# Minibinder substitutions against a methylated-DNA methyltransferase domain

The target is the methylated-DNA-[protein]-cysteine S-methyltransferase DNA binding domain-containing protein from Armatimonadota.

Target sequence: MDDDDAPAPDAFDAVYEHVRGIPTGMVASYGDVGAAVGVTARTVGWAMRYTPEGVPWQRVVGSDGYLRIAKRSPHLKALQRSLLEAEGVTFDENGRVNRKHFRSG

Starting binder sequence: SLRRRFRRMLRRIIQRAADRLKRMIFAADPDGEEEEDEEALGEGEIAARRRIEINHYLTMFLIKLNRALFMQ

Predicted starting complex, target first:
Amino acid sequence: MDDDDAPAPDAFDAVYEHVRGIPTGMVASYGDVGAAVGVTARTVGWAMRYTPEGVPWQRVVGSDGYLRIAKRSPHLKALQRSLLEAEGVTFDENGRVNRKHFRSG
Amino acid sequence: SLRRRFRRMLRRIIQRAADRLKRMIFAADPDGEEEEDEEALGEGEIAARRRIEINHYLTMFLIKLNRALFMQ
Repeated sequence: MDDDDAPAPDAFDAVYEHVRGIPTGMVASYGDVGAAVGVTARTVGWAMRYTPEGVPWQRVVGSDGYLRIAKRSPHLKALQRSLLEAEGVTFDENGRVNRKHFRSG
Repeated sequence: SLRRRFRRMLRRIIQRAADRLKRMIFAADPDGEEEEDEEALGEGEIAARRRIEINHYLTMFLIKLNRALFMQ
């Protein structure tokens, strides 16, 4: 049951802290973030919907380089791309983030 | 320098607007898996569609602004 000021789940907090550590100009996959904090990629996807202010959600992308922030919002995907391009991230002709920007590990 | 500080401030403003738009878009259409649009639209559903359309226009504006200020 929710209460008046219930915090986000502990698993989401760990995801947010890891994502905060992704440097400007770099990205990580949902799977890499999940592996780093011990949750599934699906859980990371849900966490990216609920990010508090200051979490750079734009830096989390599909492992294939596609932007997956919203299934039904091409405008939100375009916004994510615009934020990443302002950080110096480049995309290939298929719309995938170039591999050089991936922080694996 | 004042110019670098100003650009940093603008970057933060755009980031905050983007974060807010993301939350508003998900609030207006969470997942999109709940219901089909096969039924006749009620007044609440029409208002929700209008909100989604407005969010898309604001998103496009923000993308253009970000590109004009920090890209090309």

Every structure and outcome here is a computed prediction, with no affinity measurement behind it.

## The first helix and its neighbors

Q: Round 1 makes A18Q+R67T in the starting binder. What happens?

A: Predicted affinity decreases, and the pair is discarded. Binder A18, in helix 1, rests against target L79 and L83, while R67, in helix 2, only grazes target S82 and E85. The variant cannot be placed reliably. A larger, polar glutamine may fit poorly between two leucines, though its effect is not isolated.

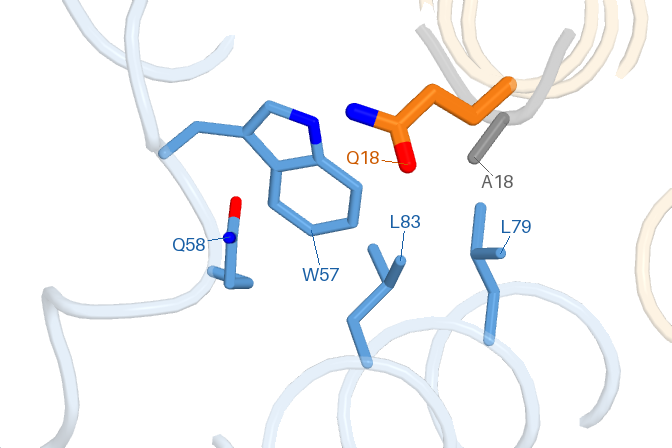
A18Q near target W57, Q58, L79 and L83, with the old side chain gray, the new one orange and target residues blue. Throughout, dashed lines are the polar contacts of just the one model drawn; the description keeps to bonds found in a majority of the models.

Q: How does D19E+R67K fare in round 2?

A: It is predicted to be neutral and is not kept. Binder D19 hydrogen-bonds to target W57; the longer E19 instead meets target E53 and bonds to the backbone of G54 and V55. K67 remains marginal. Binder R23 and F70 gain contacts with target Y50 and A86, while A18 loses target L83, so the exchanges may cancel.

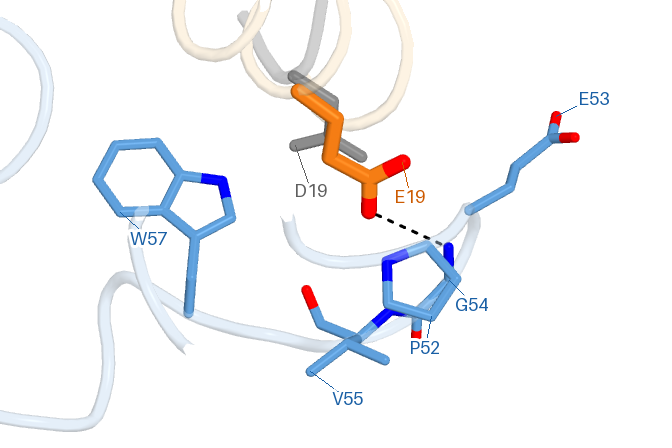
D19E beside target P52, E53, G54, V55 and W57.

Q: What does R23E+M60F do in round 3?

A: The pair is predicted to be tolerated, without gain, and the starting design stays. Binder R23 only brushes target T51 and E53, and E23 just brushes T51. M60 skims target H75, while F60 finds no lasting partner. Such peripheral positions probably have little to lose, even from a charge reversal.

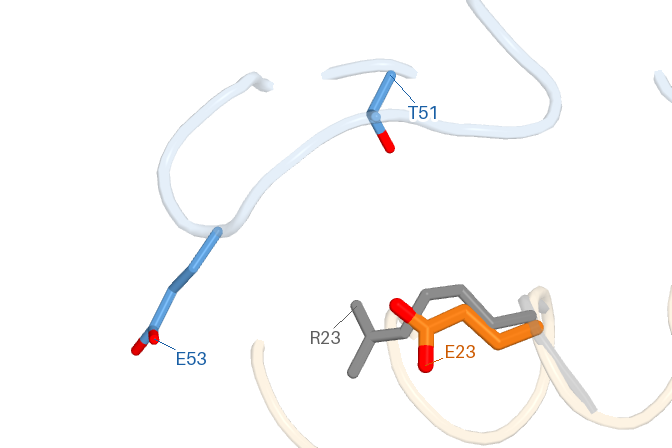
R23E near target T51 and E53.

Q: Round 4 tries R11I+I14K. What follows?

A: These substitutions are predicted to be deleterious and are dropped. Binder R11 lies against target A86 and hydrogen-bonds to its backbone, and I14 sits at the edge of target L83. No dependable binding arrangement emerges for the variant. Isoleucine cannot make that side-chain bond, and lysine brings charge near a leucine; either could matter.

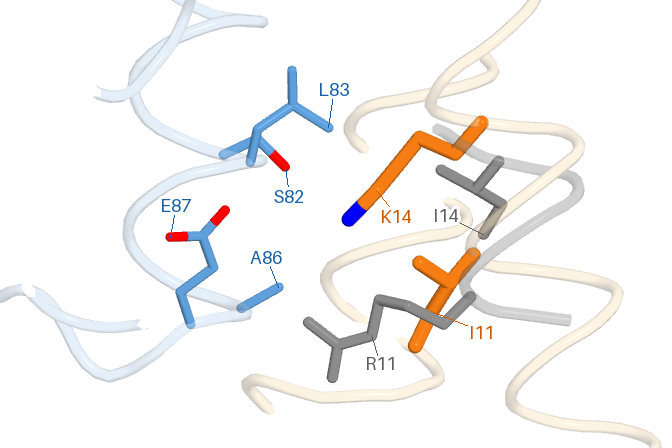
R11I and I14K near target S82, L83, A86 and E87.

## Around target R49 and H75

Q: What is the effect of F26Y+H56F in round 5?

A: Predicted affinity increases greatly, making this the best design so far. Binder F26, late in helix 1, contacts target R49, I69, A70 and L76; Y26 keeps R49 and L76 and trades the others for R72. In helix 2, F56 retains histidine's contact with target H75 and adds A78, which plausibly suits a less polar ring.

The binder also shifts. Its L21 reaches target L79, and the backbones of loop residues D29 and P30 bond to target R72 and R49. Binder T59, L62 and I63 lose contacts with target H75, L79 and A78, respectively. Neither substitution can claim the gain alone.

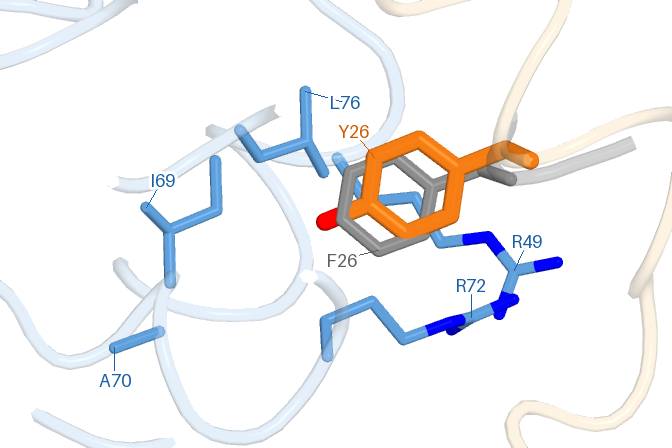
F26Y among target R49, I69, A70, R72 and L76.

Q: With Y26 and F56 carried forward, round 6 adds D31N+F56L. How does it compare?

A: Predicted affinity decreases, so the round 5 design stands. Binder D31 now only grazes target R49 and R72, and N31 grazes R72 alone. L56 still meets target H75 but exchanges A78 for L79, and binder E53 loses its hydrogen bond to H75. Leucine may support that histidine less well than phenylalanine does.

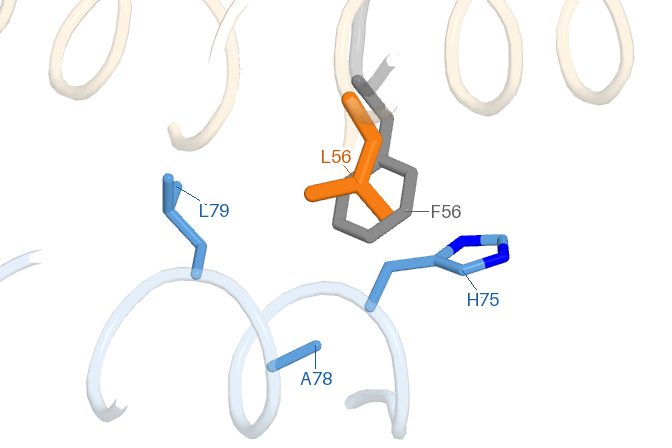
F56L beside target H75, A78 and L79.

Q: What comes of I25V+F56L in round 7?

A: The pair is predicted to be severely damaging and is set aside. Binder V25 touches target L76, as I25 does. L56 keeps only target H75, and binder E53 again loses its bond to that residue. The drop exceeds round 6's, hinting that the smaller valine covers L76 less well, although the contacts do not show this.

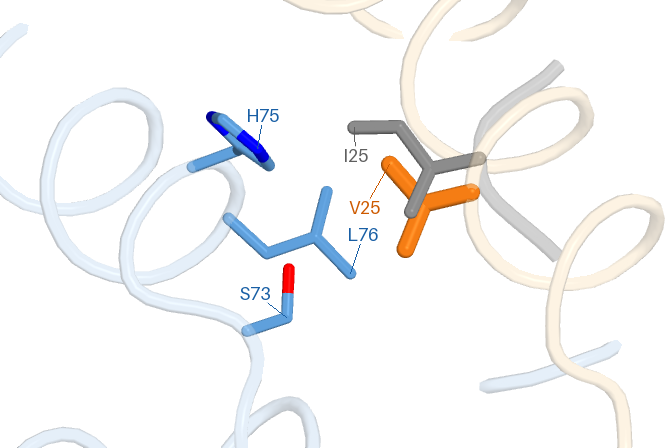
I25V near target S73, H75 and L76.

Q: Round 8 introduces F56W+I63V. What is the result?

A: Predicted affinity falls, and neither substitution is kept. Binder W56 retains target H75 and A78 and adds a hydrogen bond to the H75 backbone. Shortening I63 keeps target S82 but gives up L83. Binder M60 gains target L79, while Y26 loses L76 and binder E53 loses its H75 bond. The new bond apparently cannot offset these losses.

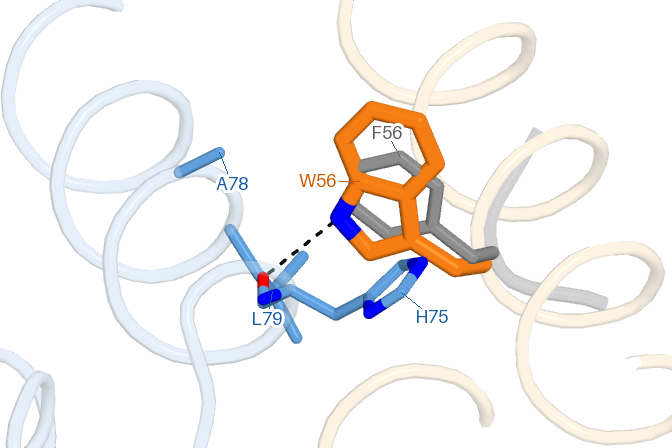
F56W beside target H75, A78 and L79.

## Facing target W57 and the leucines

Q: How does L21F+I63F perform in round 9?

A: It is predicted to be strongly deleterious and is discarded. Binder L21 lies against target L79, and I63 against target S82 and L83. With both replaced, the model finds no trustworthy placement. The chemistry stays hydrophobic, so the bulk or shape of the rings is the likelier problem.

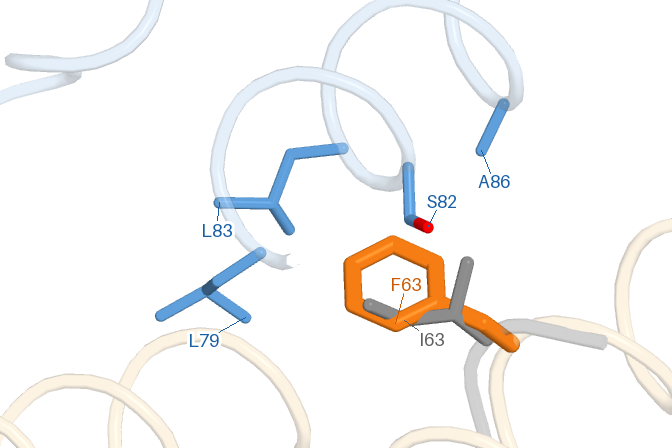
I63F, with the variant overlaid on the earlier design's pose, near target L79, S82, L83 and A86.

Q: What does K22M+I25T bring in round 10?

A: Predicted affinity decreases sharply, and the best design so far is unchanged. Binder K22 hydrogen-bonds to target T51 and the backbone of M48 and R49, while lying against W57 and L76. Methionine has no amino group and keeps only W57. T25 still touches target L76, but is more polar than isoleucine. Binder Y26, E53 and M60 also lose their links to target L76, H75 and A78. The missing lysine bonds are a plausible main cause, though not an isolated one.

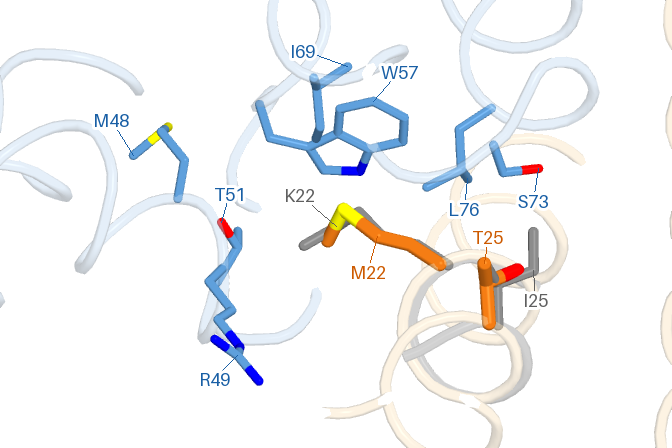
K22M and I25T among target M48, R49, T51, W57, I69, S73 and L76.

Q: Round 11 pairs K22F+F56L. How does it turn out?

A: A large decrease in affinity is predicted, and the pair is dropped. The variant has no reliable placement, so its contacts are unknown. Phenylalanine cannot supply binder K22's hydrogen bonds, and F56L removes the ring facing target H75. The other F56L variants could still be placed, which casts suspicion on K22F.

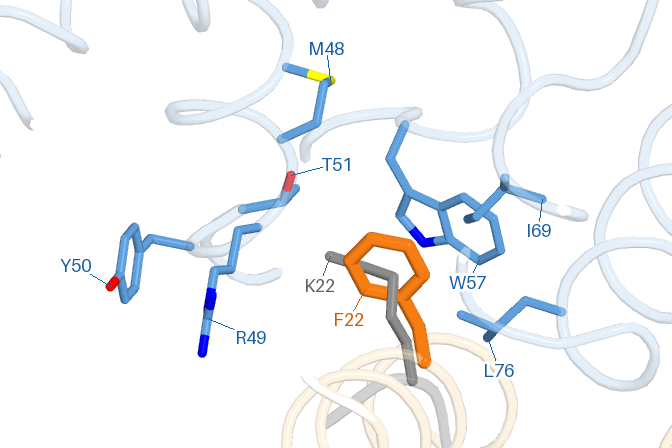
K22F near target M48, R49, Y50, T51, W57, I69 and L76.

## The binder loop and flanking helices

Q: What happens with R20K+D29Y in round 12?

A: The pair is predicted to be beneficial and joins the best design so far. Neither R20 nor K20 holds a lasting target contact, and Y29 loses the backbone bond that binder D29 makes to target R72. Instead, binder G32 bonds backbone to backbone with R72, K22 reaches target I69, and Y26 leaves R72 and bonds to the I69 backbone. The benefit seems indirect, perhaps from a resettled loop.

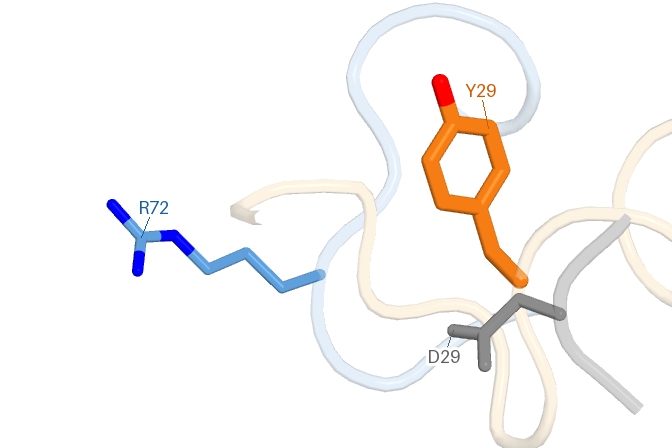
D29Y near target R72.

Q: Round 13 tests Q15N+D19M. Where does it land?

A: Predicted affinity is essentially unchanged, and the round 12 design stays. Binder Q15 hydrogen-bonds to target Q58, whereas the shorter N15 merely skims L83. M19 gives up aspartate's bonds to target W57 and the G54 backbone and leans against target E53. Binder E36 gains a salt bridge with target R72, which may compensate.

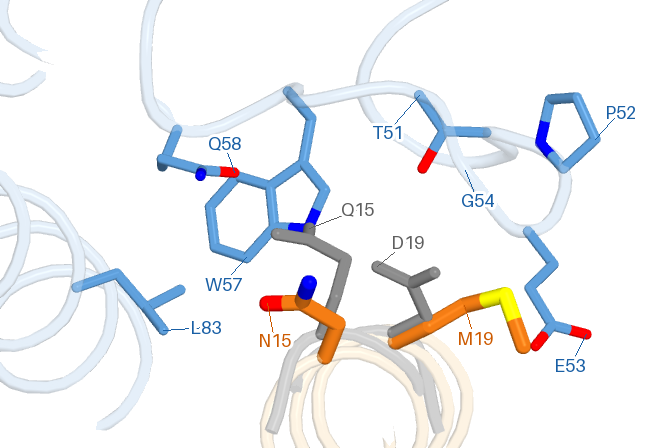
Q15N and D19M near target T51, P52, E53, G54, W57, Q58 and L83.

Q: How does E34K+N66Y fare in round 14?

A: It is predicted to be advantageous, and both substitutions are carried forward. Binder E34 bonds to the backbone of target R72 and to S73 and H75, and lies against P74. K34 has no persistent contact, but neighboring E33 takes over the bonds to R72 and S73, and the P30 backbone also bonds to R72. In helix 2, Y66 rests on target A86, which N66 hardly reaches.

Binder D19, K22 and G32 lose links to target G54, I69 and R72. The gain could come from the tyrosine's broader surface, the shifted loop, or both.

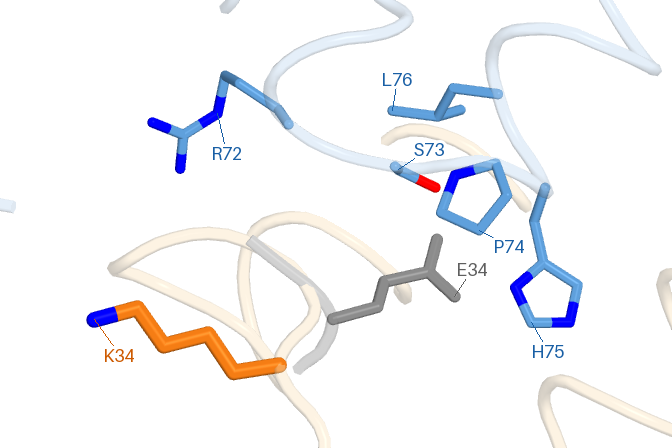
E34K near target R72, S73, P74, H75 and L76.

## The charged margins and target L76

Q: What does R16W+R67K do in round 15?

A: The prediction is neutral, so the pair is not adopted. Binder R16 forms a salt bridge with target E53, which W16 only brushes. K67 preserves arginine's salt bridge with target E85 and its contact with A86. Binder D19 regains the target G54 backbone. The bridge from position 16 appears dispensable.

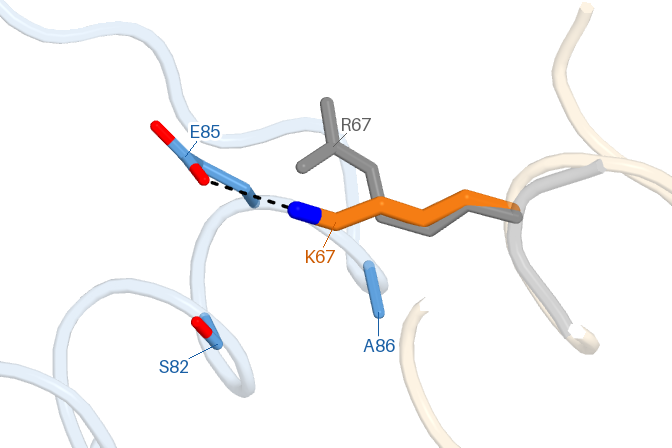
R67K beside target S82, E85 and A86.

Q: Round 16 makes R16S+Y26L. What follows?

A: These substitutions are predicted to be tolerated, with no improvement, and are not kept. Binder S16 replaces the salt bridge to target E53 with a hydrogen bond. L26 keeps target R49 and L76 but loses R72, as does binder P30. Binder D19 and K22 recover target G54 and I69. Position 26 seems to need nonpolar surface more than an aromatic ring.

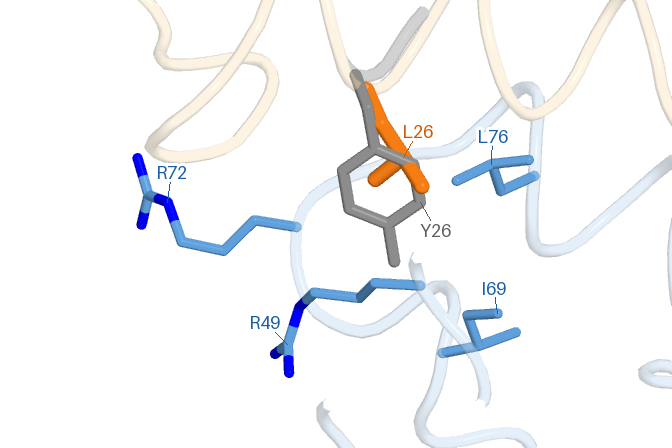
Y26L among target R49, I69, R72 and L76.

Q: What is the effect of I25S+R67F in round 17?

A: Predicted affinity decreases, and the pair is discarded. Binder I25 contacts target H75 and L76, but the small, polar S25 keeps only L76. F67 touches target E85 without a salt bridge and loses A86. Binder E33 loses its hold on target R72 and S73. Added contacts from binder K22, Y26 and Y29 to target I69, A70 and R72 apparently fail to compensate.

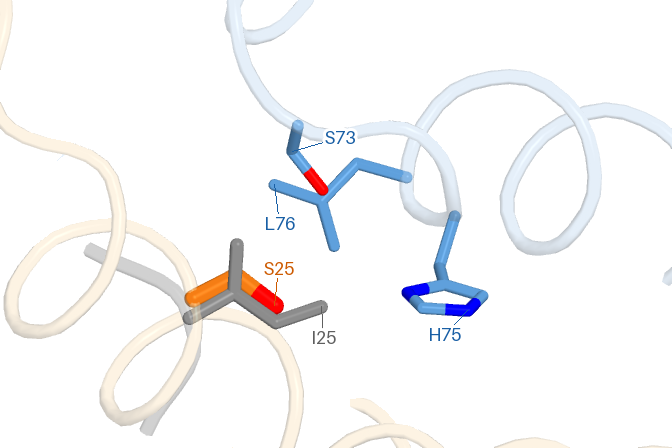
I25S near target S73, H75 and L76.

## What this target wants from a binder

The best design overall comes from round 14. It carries R20K+F26Y+D29Y+E34K+H56F+N66Y and is predicted to bind far better than the start, with a confidently modelled interface.

Final binder sequence: SLRRRFRRMLRRIIQRAADKLKRMIYAAYPDGEKEEDEEALGEGEIAARRRIEINFYLTMFLIKLYRALFMQ

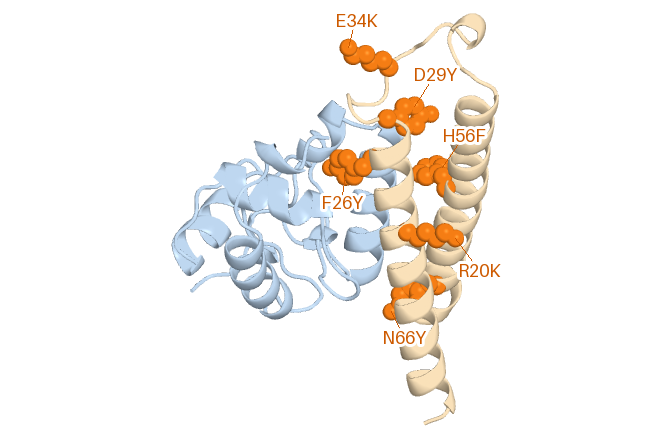
The final complex, with the target pale blue, the binder pale orange and side chains that differ from the start as orange spheres.

The predictions favor well-fitted nonpolar side chains along the target helix running from H75 to A86: binder A18, L21, I25 and I63 against its leucines, F56 against H75 and A78, and Y66 against A86. At binder position 26, tyrosine or leucine can cover target R49 and L76.

Among polar contacts, they favor binder K22 for target T51 and the nearby backbone, and a positive residue at 67 for target E85. The preferred design also has binder E53 bonded to target H75 and a loop glutamate engaging target R72 to H75. Binder positions 15, 16, 19 and 23 appear more forgiving.

Because the substitutions come in pairs, the cautions are inferences. The predictions argue against a hydrophobic replacement for K22, a smaller or polar residue at 25, and leucine or tryptophan at 56. They also disfavor the variants that put glutamine at 18, isoleucine at 11 with lysine at 14, or bulky rings at 21 and 63.